Client: My target is a STAS-like domain-containing protein from Gammaproteobacteria, possibly just one domain of it: MMQTIYVKDFSQYPGPRYIKDGKASGEEFRDTILIPAIRKDPSLILNLDGTEGYGSSFLEETFGGAIRKGIEAEVILNIVNNLVSEDDPDIIYEIKNYVEKEIGIQMSKGQ

My starting nanobody is: QVQLVESGGGLVQAGGSLRLSCAASGRTFSDYTMGWFRQAQGKEREFVATISQFVGLTYYTNSVKGRFTISRDDATNTVYLQMNSLKPEDTAIYYCAAAAKLIVSSTPKASQFDYWGQGTQVTVSS

Co-folded model of the target and the binder:
Amino acid sequence: MMQTIYVKDFSQYPGPRYIKDGKASGEEFRDTILIPAIRKDPSLILNLDGTEGYGSSFLEETFGGAIRKGIEAEVILNIVNNLVSEDDPDIIYEIKNYVEKEIGIQMSKGQ
Amino acid sequence: QVQLVESGGGLVQAGGSLRLSCAASGRTFSDYTMGWFRQAQGKEREFVATISQFVGLTYYTNSVKGRFTISRDDATNTVYLQMNSLKPEDTAIYYCAAAAKLIVSSTPKASQFDYWGQGTQVTVSS
Repeated sequence: MMQTIYVKDFSQYPGPRYIKDGKASGEEFRDTILIPAIRKDPSLILNLDGTEGYGSSFLEETFGGAIRKGIEAEVILNIVNNLVSEDDPDIIYEIKNYVEKEIGIQMSKGQ
Repeated sequence: QVQLVESGGGLVQAGGSLRLSCAASGRTFSDYTMGWFRQAQGKEREFVATISQFVGLTYYTNSVKGRFTISRDDATNTVYLQMNSLKPEDTAIYYCAAAAKLIVSSTPKASQFDYWGQGTQVTVSS
């Protein structure tokens, strides 16, 4: 059974990158919501609808940042390939780009 | 909807080289993970190579590493497979494939790919 997490339940205004930069940061969402939920159910569904938009810094730190924190790339790839964003499908494209870039960085480090 | 057309197949002597092309029409190439699969007579379709959507990460099946090179030209919506040091074991129908999913894997499955070309025959004689 797949668990669904709504980013709007965390914040209507997900914007800054780091906790030090303001409320509802990608760092905060990643560390307090996303990673704990992955530990419980790595096949979870993220629903991005119902916010007042997204900061690019929030998105990059959430998804690219999860890989940097040691979450397996396969888990993050599955999540992003199943993202729900009916309000703005273009942010799925943006998120996929961030994830592929971070995977490429991690591969170069593993050499 | 994307349509894929392979070309460049043919008969070549062992040790020779061949370059396959796959032209895409419809949506732009940058929206897809692109790949090559092959099917020898009497065998299942097998993964050969993939190239990712954004930064061009590449993966190859072990039997072709160092001999085959996948590349993409998003300006012309074309993906290529440069095949060097060909062996009789490389004889197969080669298929171009496209996936809307982001696939970054050394063992991608054919079921993950949404669009397929008609195939082009490569025959490597001894």

Where do they meet?

Consultant: On a helical face of the target made up of L77, N81, Y93, K96, N97, E100, K101, I103, G104 and M107. The nanobody's CDR2 gathers around target E100, with hydrogen bonds from the S52 side chain and the backbone of Q53, F54 and V55. Its CDR3 reaches toward target L77, N81 and I103. Both chains are numbered sequentially, without an antibody scheme. Every structure and binding effect here is computed, not measured.

Client: What does V104Y do in CDR3?

Consultant: It is predicted to weaken binding. Valine rests against target L77 and I103, whereas the tyrosine variant has no reliable pose. The large ring probably fits poorly between these aliphatic side chains. The starting sequence remains the working design.

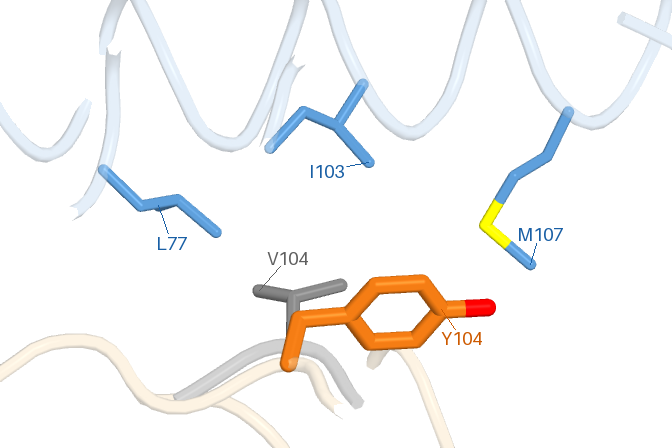
V104Y beside target L77, I103 and M107, with the old side chain gray, the new one orange and target residues blue. The close-ups each come from a single predicted structure, whose polar contacts are dashed; the discussion ignores those that don't recur across predictions.

Client: And T33D in CDR1?

Consultant: Predicted binding is about the same. Threonine has no consistent target contact, and aspartate puts a negative charge near target E100, also negative. Any repulsion seems too small to matter. The working design keeps threonine.

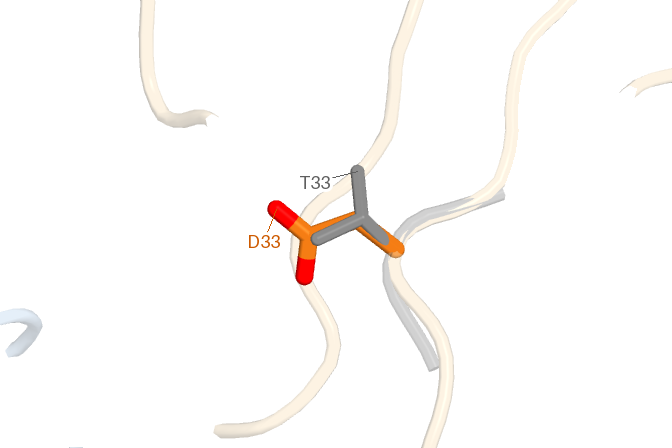
T33D, with no target residue near enough to draw.

Client: What about L57I in CDR2?

Consultant: That variant is a better predicted binder and becomes the working design. Leucine touches target E100, G104 and M107, while isoleucine touches only M107. The contacts alone don't explain the gain, though branching nearer the backbone may suit the loop's shape.

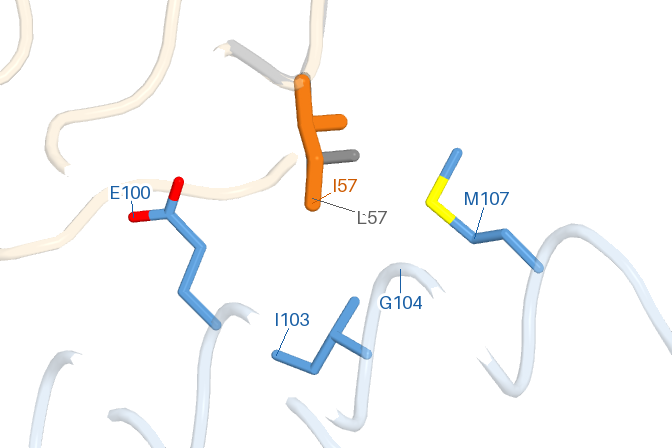
L57I with target E100, I103, G104 and M107.

Client: How does Q53I fare in the same loop?

Consultant: It is predicted to strengthen binding, so it joins L57I in the working design. The backbone hydrogen bond to target E100 persists, and isoleucine adds no contact of its own. However, nanobody D31 now lies against target Y93, so the benefit may come from a small repositioning of the neighboring CDR1.

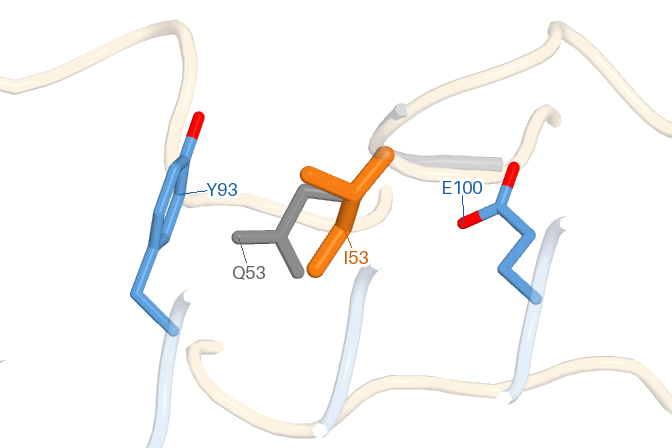
Q53I with target Y93 and E100.

Client: Back in CDR3, what happens with V104I?

Consultant: Predicted binding is stronger. In the working design, valine contacts only target L77, while isoleucine reaches L77, E100 and I103. One extra carbon plausibly fills this largely nonpolar spot without tyrosine's bulk. The working design now carries Q53I+L57I+V104I.

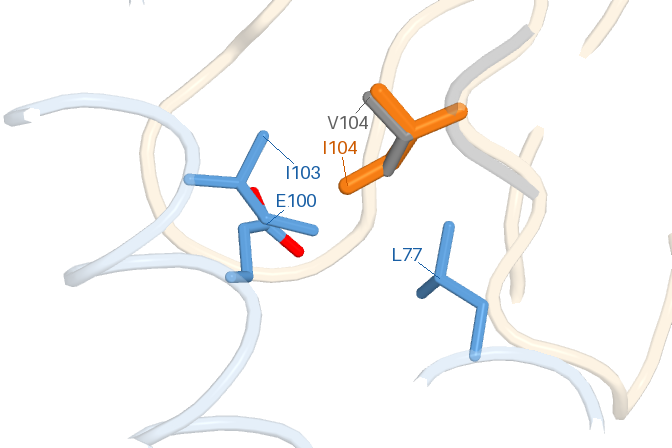
V104I with target L77, E100 and I103.

Client: Does F29I in CDR1 change anything?

Consultant: The variant is about level by the score. Neither side chain holds a lasting contact with the target. The backbone of nanobody S30 gains a hydrogen bond to target Y93, but with no evident benefit, so F29 stays.

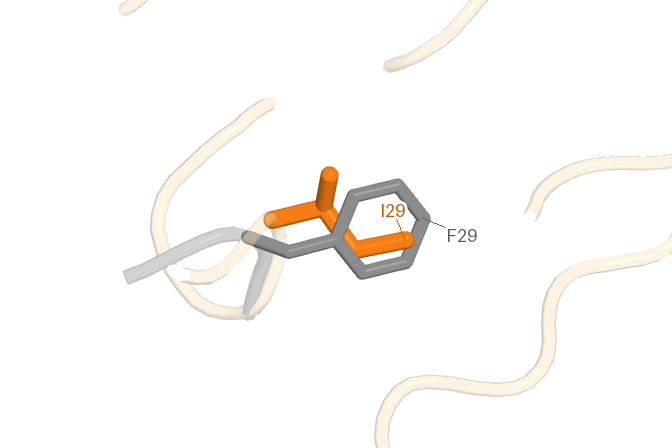
F29I, with no target residue close enough to appear.

Client: What if CDR2 takes S52R?

Consultant: Predicted binding is far weaker. Serine sits against target E100 and hydrogen-bonds to it, while the arginine variant cannot be placed with confidence. Arginine might seem a natural partner for glutamate, but the loop already wraps E100 closely and probably has room only for a small donor. Serine is retained.

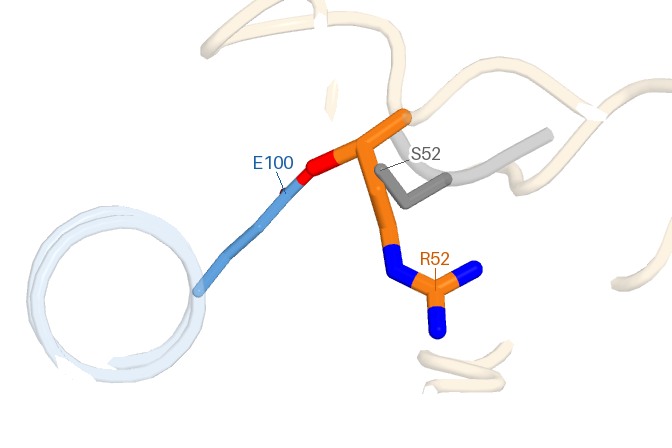
S52R with target E100.

Client: And Y59F, farther along CDR2?

Consultant: It leaves predicted binding essentially unchanged. Tyrosine only grazes target M107 in the working design, and phenylalanine settles against it. Aromatic rings generally pair well with methionine, but neither the closer contact nor the missing hydroxyl seems to count here. The mutation is not carried forward.

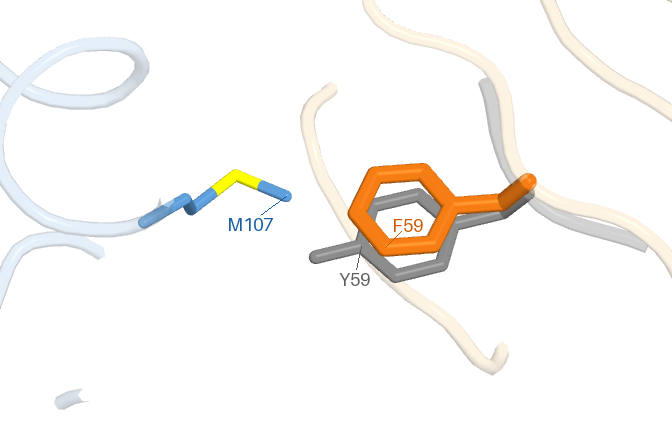
Y59F with target M107.

Client: What is the effect of F54E in that loop?

Consultant: It makes a much poorer predicted binder. Phenylalanine lies across target Y93, K96, N97 and E100, with its backbone bonded to E100. With glutamate, no dependable pose emerges. Losing the broad ring while adding a negative charge beside E100 likely outweighs any attraction to K96. F54 stays.

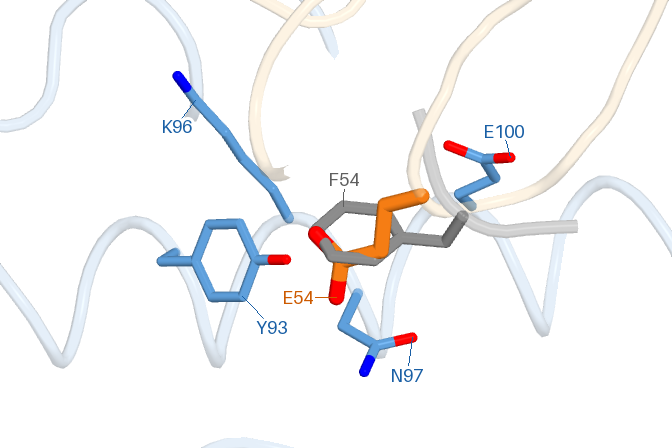
F54E laid onto the earlier design's pose, with target Y93, K96, N97 and E100.

Client: How about L102I in CDR3?

Consultant: It is predicted to weaken binding sharply. Leucine nestles against target L77, K96 and E100, and its backbone hydrogen-bonds to target N81. Isoleucine keeps these contacts except the one with E100, and nanobody I104 also loses touch with target L77 and E100. Since the two side chains are isomers, shape is the likely cause. Leucine remains in place.

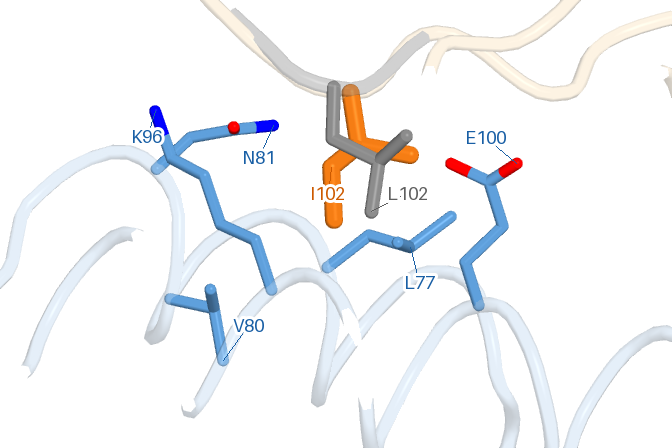
L102I with target L77, V80, N81, K96 and E100.

Client: And L102F at the same position?

Consultant: That is far inferior by the score and is set aside. Phenylalanine keeps leucine's contacts and adds target V80 and V99, while nanobody I57 picks up target G104. But the backbone hydrogen bond from nanobody A100 to target K96 disappears, as does the contact of nanobody K101 with target N81. The ring may gain its reach by displacing the surrounding loop.

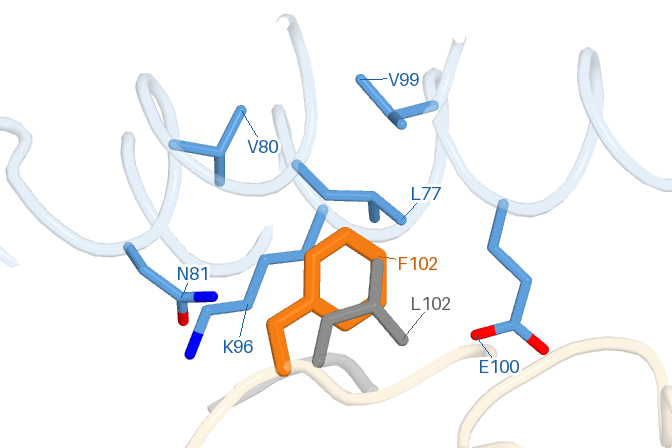
L102F with target L77, V80, N81, K96, V99 and E100.

Client: What does I104P do in CDR3?

Consultant: Predicted binding becomes much weaker, so isoleucine stays. Proline still meets target L77 and I103 but no longer E100. Nanobody L102 also loses target E100, and nanobody A100 loses its bond to target K96, although Y59 gains contact with target M107. Proline's constrained backbone probably shifts CDR3 out of its fit.

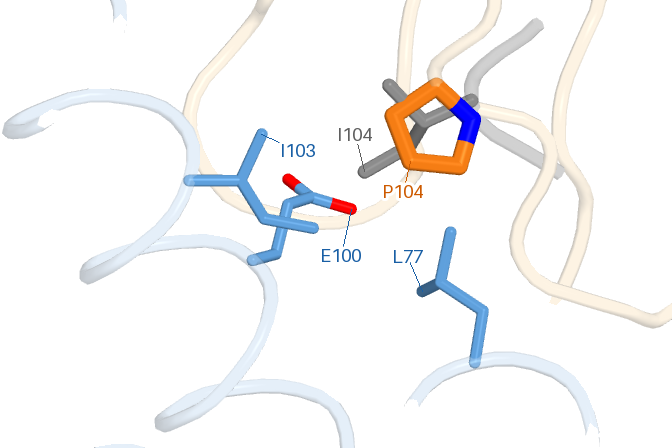
I104P with target L77, E100 and I103.

Client: How does L102K compare?

Consultant: It is a far poorer predicted binder than the working design, which keeps leucine. The grip on target L77, K96 and E100 gives way to an uncertain pose. Lysine could in principle pair with E100, but the spot appears to need a closely fitted nonpolar group, and K96 carries a like charge.

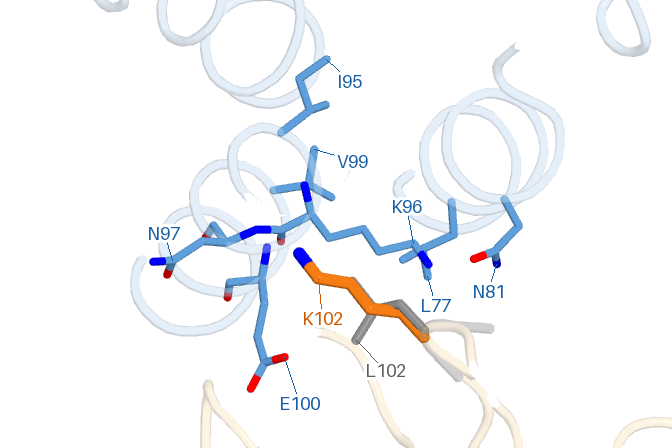
L102K laid onto the earlier design's pose, with target L77, N81, K96 and E100 among the residues drawn.

Client: Returning to CDR2, what about I53H?

Consultant: Predicted binding holds about steady. Isoleucine's backbone bond to target E100 is lost, while histidine leans on target Y93 and hydrogen-bonds to it. Elsewhere, nanobody Y32 meets target Y93 and K96, the G56 backbone bonds to target E100, and nanobody A100 loses its bond to target K96. These changes seem to cancel, suggesting that the position need not be hydrophobic. The working design keeps I53.

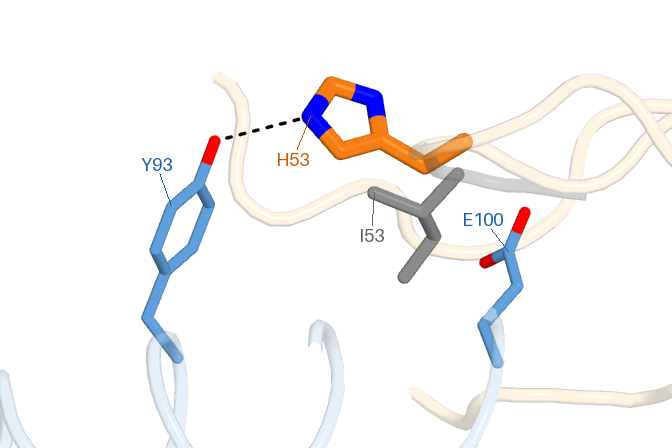
I53H with target Y93 and E100.

Client: And L102P in CDR3?

Consultant: The variant is greatly inferior by the score and is dropped. No trustworthy pose replaces leucine's packing and its backbone bond to target N81. Proline is shorter, restricts the backbone and lacks an amide hydrogen, any of which could spoil the fit.

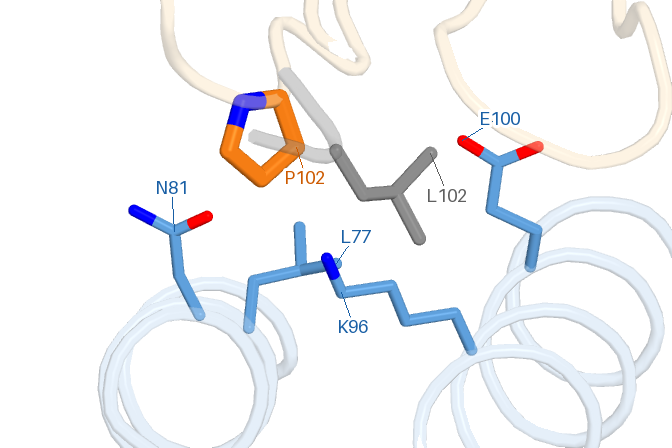
L102P with target L77, N81, K96 and E100.

Client: What happens with S30T in CDR1?

Consultant: There is no appreciable change in predicted binding. Serine just brushes target Y93, and threonine makes no persistent contact. This position seems too peripheral for an added methyl group to matter, and S30 stays.

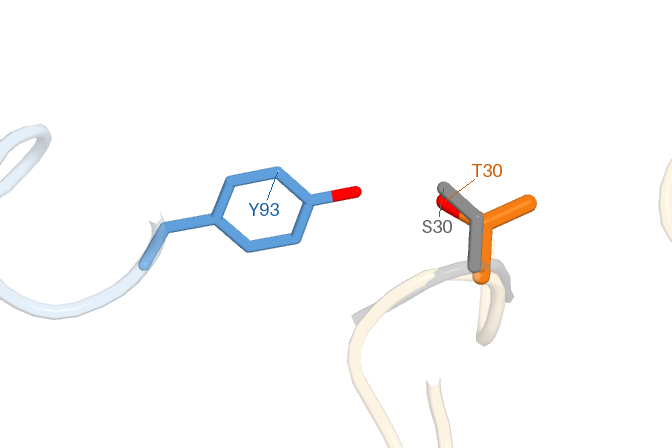
S30T with target Y93.

Client: How does G56L do in CDR2?

Consultant: It is a comparable predicted binder. Glycine hardly reaches target E100, whereas leucine contacts target E100 and K101 and bonds to E100 through its backbone. Nanobody I57 and Y59 also gain contacts with target G104 and M107, respectively. In exchange, nanobody V55 stops packing against target E100 and nanobody A100 loses its bond to target K96. The contacts appear redistributed with no net gain, so glycine is kept.

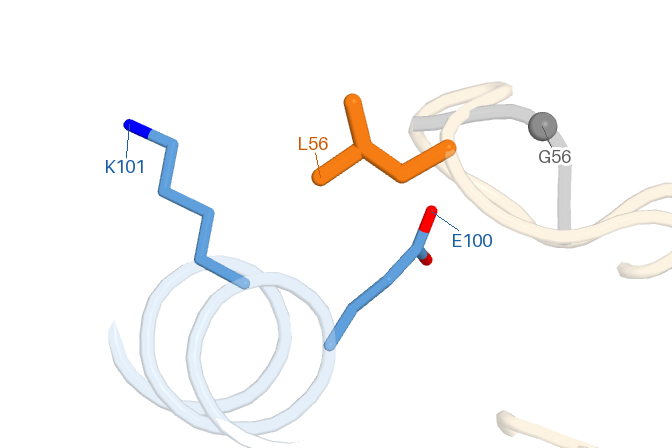
G56L with target E100 and K101.

Client: What about L102E in CDR3?

Consultant: It is predicted to weaken binding severely and is not adopted. Leucine's contacts with target L77, N81, K96 and E100 give way to a complex with no well-defined arrangement. A carboxylate is probably costly to bury beside L77 and E100. Neither charge improves on leucine, and neither do the other nonpolar shapes, which points to a need for both nonpolar character and a precise fit.

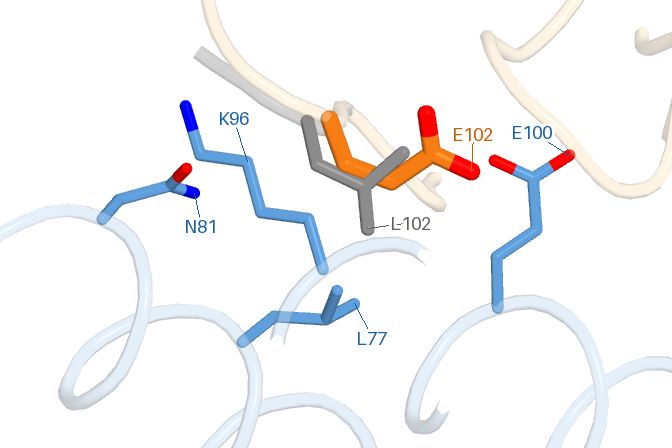
L102E laid onto the earlier design's pose, with target L77, N81, K96 and E100.

Client: And A100Y, in the nanobody's CDR3?

Consultant: Predicted binding is much the same. Alanine and tyrosine both hydrogen-bond to target K96 through the backbone, and the ring adds no contact. The main chain seems to do the work here, so the working design keeps alanine.

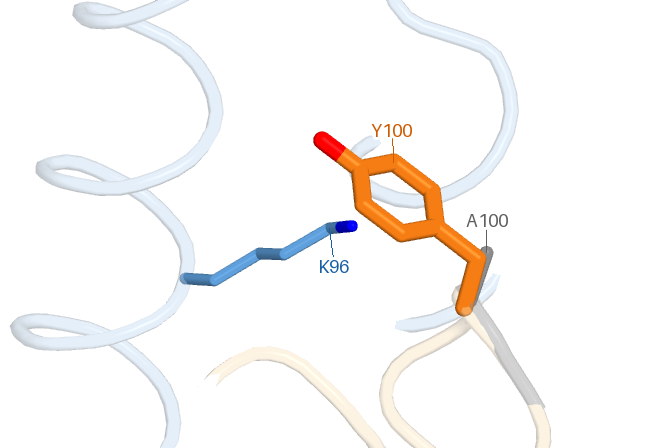
A100Y with target K96.

Client: Which design comes out best overall?

Consultant: The one carrying Q53I+L57I+V104I. It is a far better predicted binder than the starting nanobody, and its interface is modelled with confidence. Its sequence is: QVQLVESGGGLVQAGGSLRLSCAASGRTFSDYTMGWFRQAQGKEREFVATISIFVGITYYTNSVKGRFTISRDDATNTVYLQMNSLKPEDTAIYYCAAAAKLIISSTPKASQFDYWGQGTQVTVSS

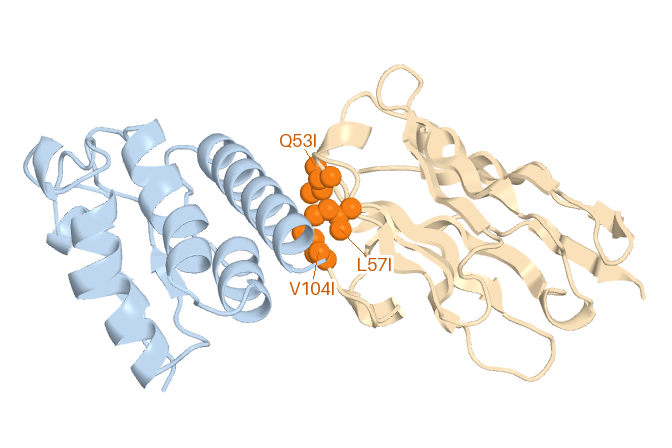
The whole final complex, with the target pale blue, the nanobody pale orange and the side chains that differ from the start as orange spheres.

Client: So what does this target want from a binder?

Consultant: The predictions favor a CDR2 fitted closely around target E100. That means a small hydrogen-bond donor, serine, at nanobody position 52, with backbone bonds from positions 53 to 55. They also favor phenylalanine at 54, spread across target Y93, K96, N97 and E100. Isoleucine is preferred to leucine at 57, beside target M107, and to glutamine at 53, where histidine does about as well.

In CDR3, they favor leucine at 102, against target L77, K96 and E100, with its backbone bonded to target N81. Position 104 does best with isoleucine, a medium-sized aliphatic side chain reaching target L77, E100 and I103. The substitutions tried at nanobody positions 29, 30, 33, 56, 59 and 100 make little predicted difference.

The changes to avoid are arginine at 52, glutamate at 54, tyrosine or proline at 104, and any of the tested replacements for L102, even its isomer. Although the site is rich in charged residues, the predictions favor well-fitted uncharged side chains and preserved loop hydrogen bonds over added charge or bulk.